A nanobody against a Treponema YgiT-type zinc finger domain-containing protein

The surface covered by the nanobody spanned loop, strand and helical segments of the target, a YgiT-type zinc finger domain-containing protein from Treponema. All structures and binding effects described here were computed, not measured.

Target sequence: MKCPICKFGEMKEGTTQVVLTRGNATVIFRSVPAKICDDCGEYYLDEQTAQDIYNRADNCFTSGQEVAIMEYKQLISA

Starting nanobody: QVQLVESGGGLVQPGGSLRLSCAASGFKFIIYRMTWVRQAPGKGPEWIAVIQGFRSRIRTDSTKGRFTISRDNAKNTLYLQMTSLKPEDTALYYCAKVKHYSYEEDYDYRGPGTQVTVSS

This is the structural model for those sequences.
């Protein structure tokens, strides 16, 4: 499957880092399942994964944390 | 409901600069890839630039080095900074919300666009 952004690489199953910022706050999710271009590094999340990350990031932004770094699978342990 | 509203277009002389804005509402802006597309009369749409998180990419060689895409997630606003404008940049400019898991150049919502006209 060719990457729809760069049109050169192929989309491969893997994990990626997702960085979200709002104002002065930064939330980083590591090891997020995604399809990733093997050339340009663009990533694509399925809808459920994207919604889950948004909700978890919103909780961090609302709590007033300025920086949070989480493993995607470890978010339930808190 | 999803809304995208562009602004900042207008008439500008060659060599000039414009900053386009796209105000977004009705969706979770921060998690989505956003893009700028332009369309000149009688031509197909041209995907200019895309941004996801901190990653941005200019997709057209003719605008590389002249156009910069950025976003302000606190204001739910997407920007396109254009410099060294040329008559060939004359077009209707749209912002669009890209599906996060799409493998195609596809968007599920776009704005009505803002006209940019570059002429003497």
């Amino acid at each position: 499957m060719k990457c729809p952004i760069c049109k050169f690489g192929e989309m491969k199953e893997g994990t990626t880092q997702v960085v979200l910022t709002r104002g002065n706050a930064t939330v980083i999710f590591r090891s997020v399942p995604a399809k990733i271009c093997d050339d340009c590094g663009e990533y694509y999340l399925d809808e459920q994964t994207a919604q889950d990350i948004y909700n978890r990031a919103d909780n961090c932004f609302t709590s007033g944390q300025e920086v949070a770094i989480m493993e995607y699978k470890q978010l339930i342990s808190a | 409901q999803v809304q995208l509203v562009e602004s900042g277009g207008g008439l500008v002389q060659p060599g000039g600069s414009l900053r386009l804005s796209c105000a977004a509402s009705g969706f979770k802006f921060i998690i989505y890839r956003m893009t700028w597309v332009r369309q000149a009369p009688g031509k197909g749409p041209e995907w200019i630039a895309v941004i996801q998180g901190f990653r941005s990419r200019i997709r057209t060689d003719s605008t590389k080095g002249r156009f910069t895409i950025s976003r302000d997630n606190a204001k739910n606003t997407l920007y396109l900074q254009m410099t060294s404008l040329k008559p060939e940049d004359t077009a209707l400019y749209y912002c669009a919300k890209v599906k996060h898991y799409s493998y195609e150049e596809d968007y599920d919502y776009r704005g009505p666009g803002t006209q940019v006209t570059v002429s003497s």

Numbering runs sequentially along each chain rather than by an antibody scheme. The target surface comprised Pro4, Ile5, Lys7 and Leu45 in loops; Val18, Leu20, Glu42, Tyr43 and Tyr44 in strands; and helical Glu47, Ala50, Gln51, Ile53 and Tyr54. Each round was compared with the parent sequence, the best design up to that point, and substitutions were carried forward only where stated.

Round 1. In mutant Arg33Trp + Val50Thr + His100Asp, predicted target binding was about unchanged. The substitutions placed an aromatic ring in CDR1, a hydroxyl in CDR2 and an acid in CDR3. Neither this variant nor the starting nanobody could be placed reliably on the target.

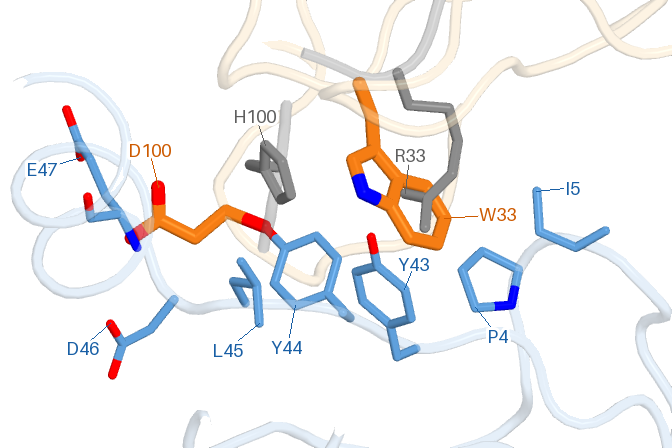
Arg33Trp + His100Asp, with old side chains in gray, new ones in orange and target residues, including Pro4, Ile5 and Tyr44, in blue. These views use one predicted model apiece and draw its polar contacts as dashes; some don't hold up in repeat predictions, and the text doesn't count them.

Round 2. With Tyr101Lys + Tyr103Phe in place, predicted binding was weaker than for the parent sequence. CDR3 exchanged one ring for a positive charge and lost the hydroxyl of another. The binding mode remained uncertain, so contacts could not explain the decline.

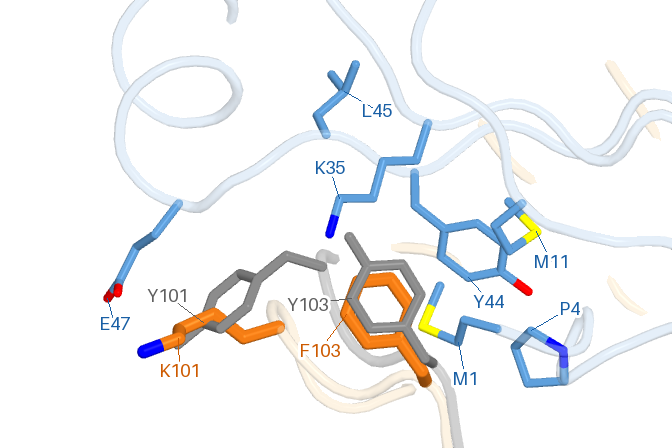
Tyr101Lys + Tyr103Phe with target Met1, Lys35, Tyr44 and Glu47.

Round 3. Modeling suggested that, upon Val50Thr + Gly53Pro, the binder gained affinity, and both CDR2 substitutions were carried forward. A defined complex emerged, with Thr50 against target Ile5 and the Pro53 backbone hydrogen-bonded to target Tyr43. Because Val50Thr had brought no gain as part of round 1, stiffening of the loop by proline was the likelier cause, although it was not tested alone.

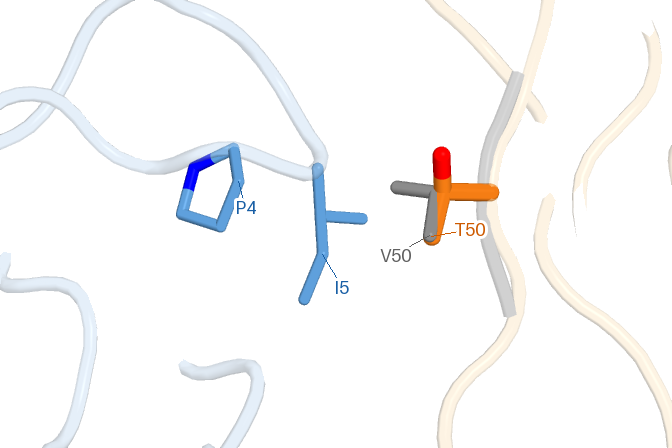
Val50Thr with target Pro4 and Ile5.

Round 4. In mutant Ile31Phe + Ser102Met, predicted binding was greatly diminished. Ile31 of CDR1 had rested on target Ala50 and Tyr54, whereas Ser102 of CDR3 had only grazed target Tyr44. The variant had no reliable placement, perhaps because a phenyl ring was too bulky beside the helix.

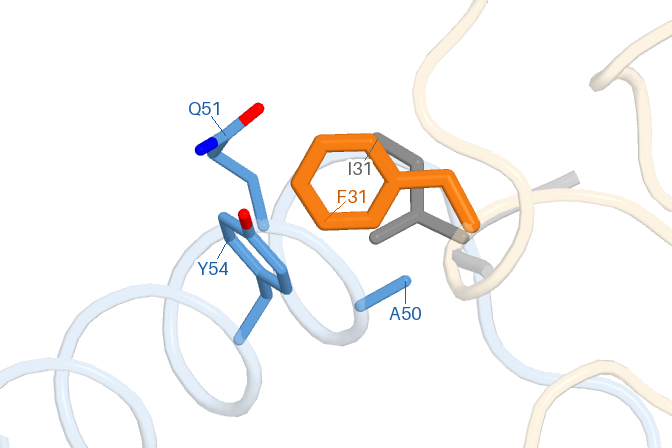
Ile31Phe with target Ala50, Gln51 and Tyr54.

Round 5. With Thr50Phe + Gln52Ile in place, computed binding was weaker than for the parent sequence. Both original CDR2 residues had contacted target Ile5, and Gln52 had also lain against target Tyr43 and hydrogen-bonded to its backbone. The complex became ill-defined. An isoleucine side chain cannot form that bond, and phenylalanine may have crowded the target loop.

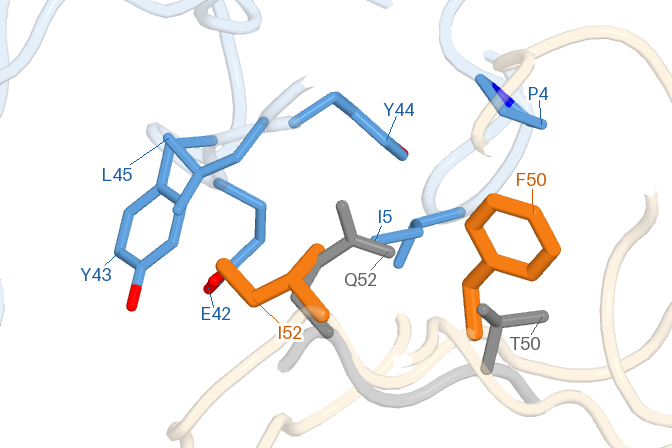
Thr50Phe + Gln52Ile with target Ile5, Glu42 and Tyr43.

Round 6. Modeling suggested that, upon Phe54Tyr + Ser102Ile, the binder lost much of its affinity. Phe54 of CDR2 had occupied a hydrophobic patch formed by target Val18, Leu20, Leu45, Ala50 and Ile53, and the variant found no dependable orientation. Burying a hydroxyl there was plausibly costly, though replacing the small, peripheral Ser102 may also have mattered.

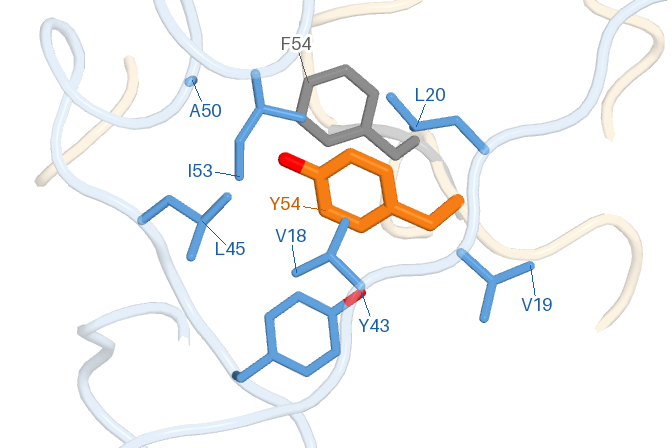
Phe54Tyr with target Val18, Leu20, Leu45, Ala50 and Ile53.

Round 7. In mutant Lys28Asn + Arg33Trp, predicted binding was greatly enhanced, and this CDR1 variant became the parent sequence. Asn28 lay against target Tyr54, as lysine had. Whereas Arg33 had only brushed target Pro4, Trp33 packed against Pro4, Ile5 and Tyr44, suggesting that a broad indole suited this largely nonpolar surface. Binder Arg55 traded packing for a backbone hydrogen bond at target Tyr43, and framework Thr60 reached target Ile5, while CDR3 lost contacts with target Tyr44 and Lys35.

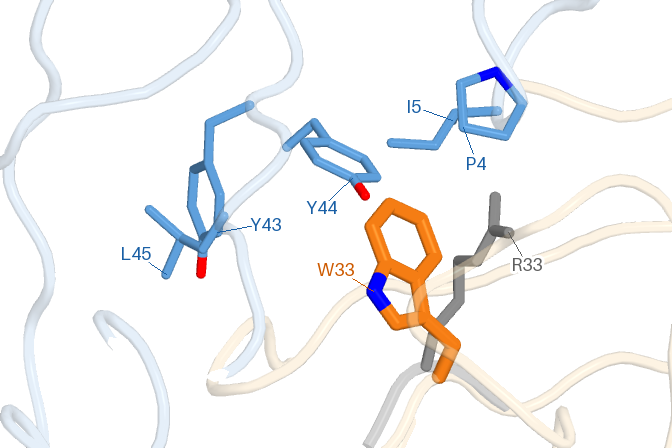
Arg33Trp with target Pro4, Ile5 and Tyr44.

Round 8. With Trp33Arg + Thr50Val in place, predicted binding was far weaker than for the parent sequence. Arg33 retained only target Tyr44, and Val50, like threonine, made marginal contact. Binder Trp47 lost its packing with target Lys7, and hydrogen bonds to target Glu42 and Tyr43 disappeared, consistent with the indole supporting the surrounding interface.

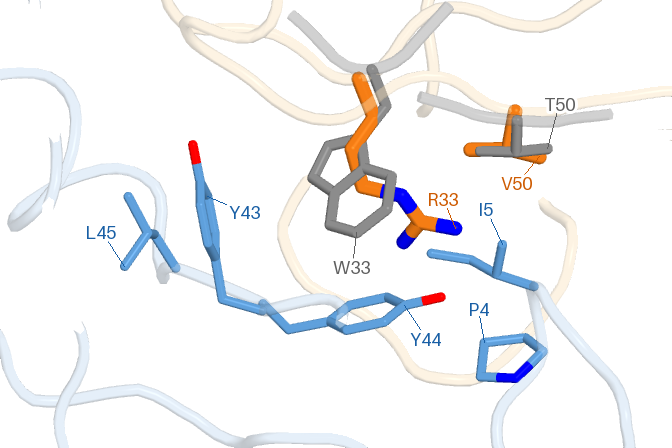
Trp33Arg + Thr50Val with target Pro4, Ile5 and Tyr44.

Round 9. Modeling suggested that, upon Arg55Tyr + Ser102Met, affinity fell sharply. In CDR2, Tyr55 leaned on target Tyr43 but lacked arginine's backbone hydrogen bond to it and salt bridge with target Glu42. Binder Trp33 and Gln52 also lost contacts. New interactions, including Met102 against target Met1 and Lys35, apparently did not compensate.

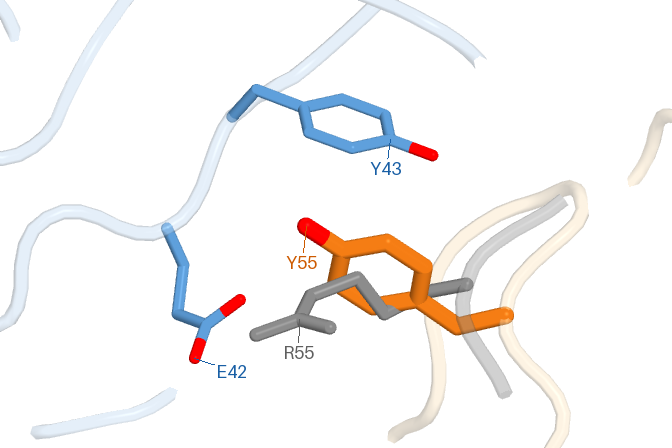
Arg55Tyr with target Glu42 and Tyr43.

Round 10. In mutant Tyr101Gly + Ser102Gly, predicted binding was preserved, and the parent sequence was kept. Tyr101 had packed against target Glu47, Ser102 had lacked a consistent partner, and the glycines merely skimmed target Pro4 and, for Gly101, Tyr44. These CDR3 side chains therefore seemed dispensable.

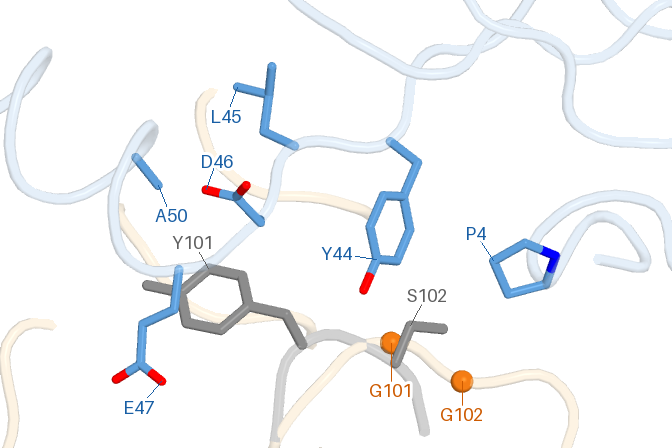
Tyr101Gly + Ser102Gly with target Pro4, Tyr44 and Glu47.

Round 11. With Asn28Lys + Trp33Arg + Tyr101Gly in place, modeled binding was weaker than for the parent sequence. Lys28 still met target Tyr54, but Arg33 relinquished target Pro4 and Ile5, and binder Gln52 and Arg55 lost their hydrogen bonds to target Tyr43. Since Gly101 had been tolerated in round 10, removal of the indole was the most plausible cause.

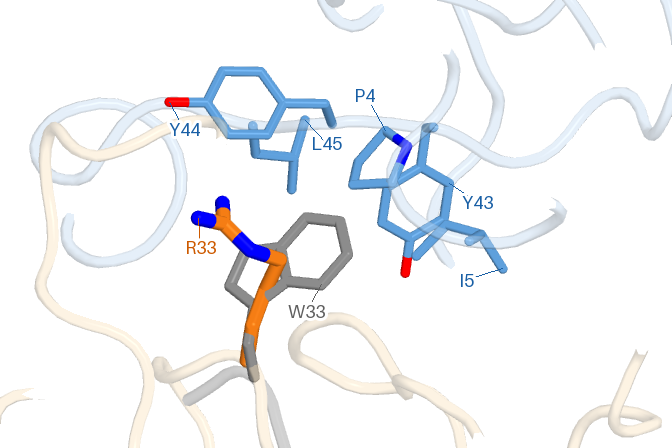
Trp33Arg with target Pro4, Ile5, Tyr43 and Tyr44.

Round 12. Modeling suggested that, upon Ile31Arg + Arg55Gly, the binder suffered a large loss of affinity. No defined complex remained. One substitution put a charge where isoleucine had met target Tyr54, and the other removed the salt bridge to target Glu42; either could have been responsible.

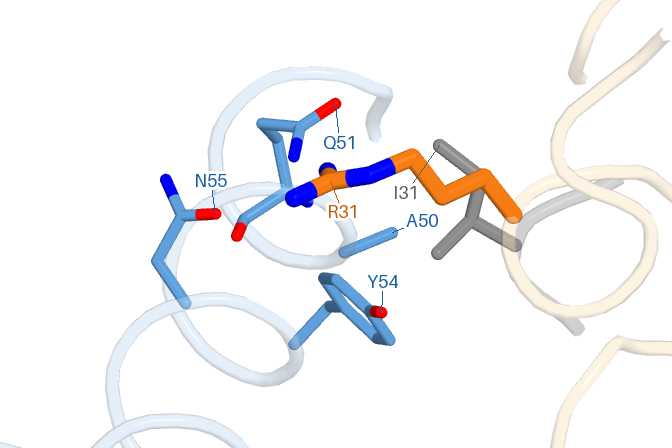
Ile31Arg with target Ala50, Gln51 and Tyr54.

Round 13. In mutant Arg57Gly + His100Asp + Tyr101Gly, predicted binding was enhanced, and all three substitutions were carried forward. His100 had hydrogen-bonded to target Glu47, whereas Asp100 both packed against and hydrogen-bonded to target Tyr44. Gly101 lightly touched target Pro4 and Lys7, and CDR2 position 57 had no persistent contact in either form. The short carboxylate, a good hydrogen-bond acceptor, may have suited Tyr44, but its contribution was not isolated.

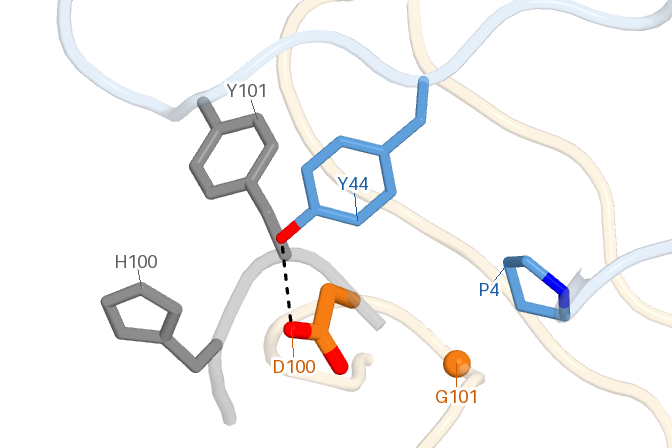
His100Asp + Tyr101Gly with target Pro4 and Tyr44.

Round 14. With Trp33Leu + Gly101Met in place, predicted binding was weaker than for the parent sequence. Leu33 reached target Tyr44 but not Pro4 or Ile5, and binder Arg55 lost its backbone bond to target Tyr43. Although binder Met101 and Thr50 picked up Pro4 and Ile5, respectively, these separate contacts apparently could not replace one broad ring system.

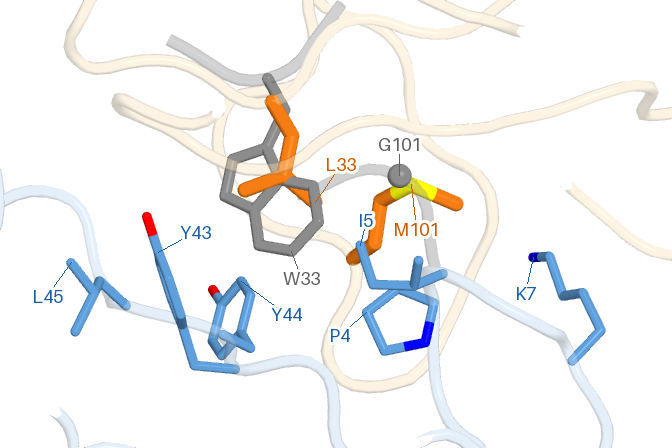
Trp33Leu + Gly101Met with target Pro4, Ile5, Lys7 and Tyr44.

Round 15. Modeling suggested that, upon Ile30Asp + Ile31Phe, affinity dropped steeply. Both CDR1 isoleucines had contacted target Tyr54, with Ile31 also against target Ala50 and Gln51. As in round 4, a Phe31 variant could not be positioned with confidence, again suggesting limited room, though the new charge may have contributed.

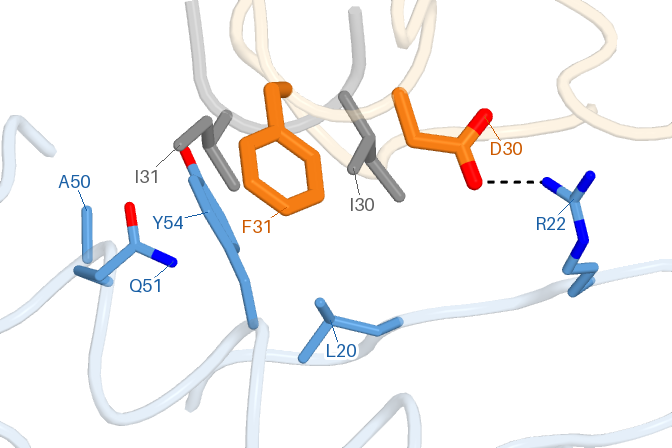
Ile30Asp + Ile31Phe with target Ala50, Gln51 and Tyr54.

Round 16. In mutant Asn28Ser + Ile30Glu, computed binding was diminished. The shorter Ser28 no longer held target Tyr54, while Glu30 kept that contact and binder Phe54 gained it. Lost packing at position 28, or a carboxylate beside the aromatic ring, could have accounted for the decline.

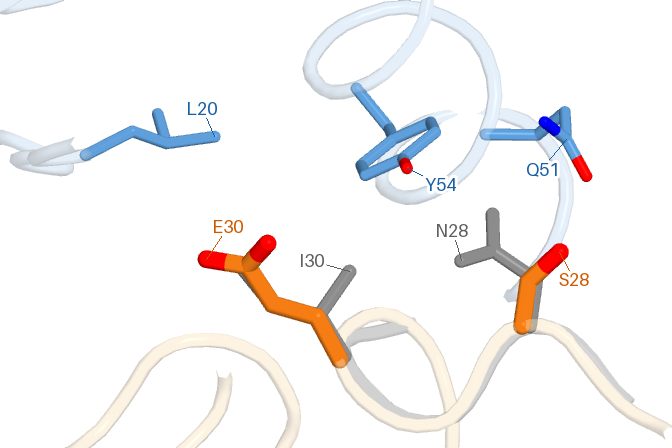
Asn28Ser + Ile30Glu with target Leu20, Gln51 and Tyr54.

Round 17. With Ile30Tyr + Trp33Met in place, binding was expected to be weaker than for the parent sequence. Tyr30 maintained contact with target Tyr54, but binder Asn28 lost it. Met33 covered target Pro4 and Tyr44 yet missed Ile5, and the backbone bond from binder Arg55 to target Tyr43 again disappeared. Flexible methionine thus seemed an incomplete replacement for tryptophan.

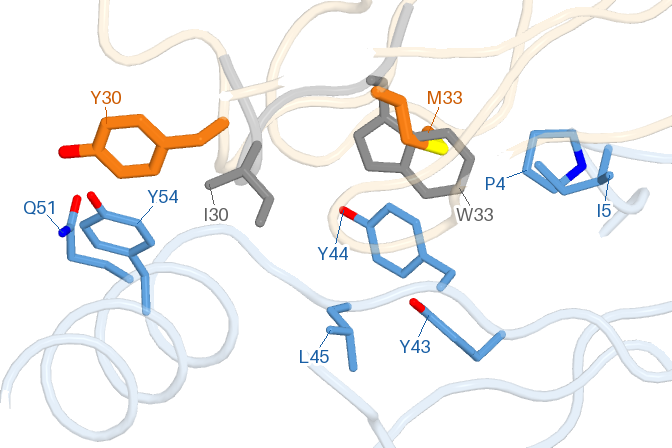
Ile30Tyr + Trp33Met with target Pro4, Ile5, Tyr44 and Tyr54.

Round 18. Modeling suggested that, upon Pro53Gly + Asp100His, the binder lost a great deal of affinity. Pro53 had hydrogen-bonded to target Tyr43 and rested on target Ala50; Gly53 scarcely reached Tyr43, and binder Arg55 also lost its bond there. His100 made a backbone hydrogen bond to target Tyr44 but lacked aspartate's packing. A more flexible CDR2 probably contributed, which might also explain why Trp33, Thr50 and Asp100 had not helped alongside Gly53 in round 1.

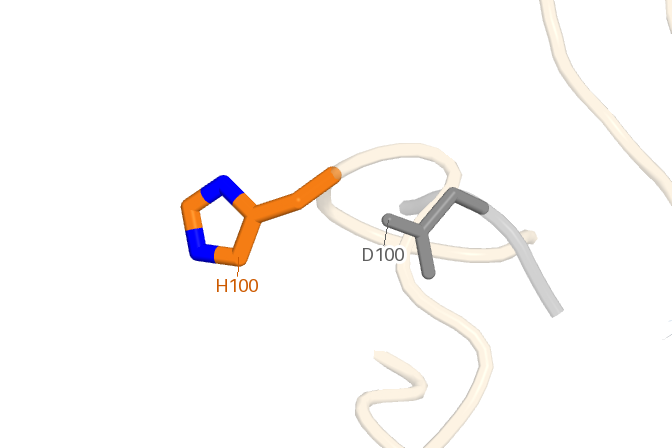
Asp100His, with no target residue near enough to be drawn.

The best design was that of round 13, carrying Lys28Asn + Arg33Trp + Val50Thr + Gly53Pro + Arg57Gly + His100Asp + Tyr101Gly. It was predicted to bind far better than the starting nanobody, through a confidently modeled interface.

Final sequence: QVQLVESGGGLVQPGGSLRLSCAASGFNFIIYWMTWVRQAPGKGPEWIATIQPFRSGIRTDSTKGRFTISRDNAKNTLYLQMTSLKPEDTALYYCAKVKDGSYEEDYDYRGPGTQVTVSS

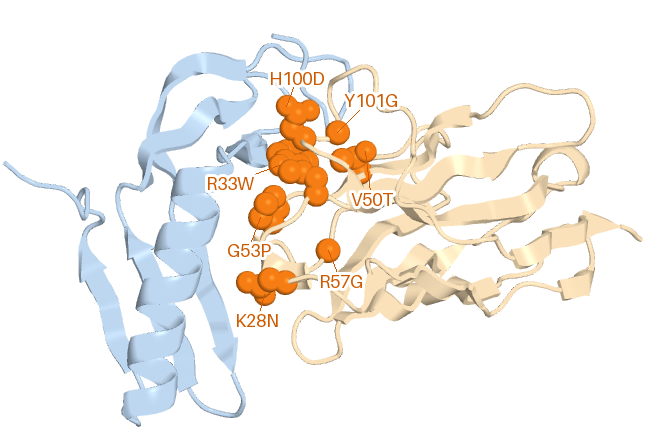
The final complex, with the target in pale blue, the binder in pale orange and side chains that differ from the start as orange spheres.

Overall, the predictions favored an interface carried mainly by CDR1 and CDR2, although individual preferences were inferred from combined substitutions. In CDR2, they favored rigid Pro53 and hydrogen-bonding Gln52 along target Tyr43, positively charged Arg55 opposite target Glu42, and nonpolar Phe54 in the patch around target Leu20 and Leu45. In CDR1, they favored Trp33 spanning target Pro4, Ile5 and Tyr44, and aliphatic Ile30 and Ile31 against the target helix at Tyr54. Binder Asp100 added a hydrogen bond to target Tyr44, and framework Trp47 and Thr60 met target Lys7 and Ile5, whereas binder positions 57, 101 and 102 tolerated glycine. The changes to avoid in the binder, on these predictions, were glycine at 53; arginine, leucine or methionine at 33; charged or aromatic residues at 30 and 31; a hydroxyl on the ring at 54; loss of Gln52 or Arg55; and, less certainly, added bulk at 50 or 102.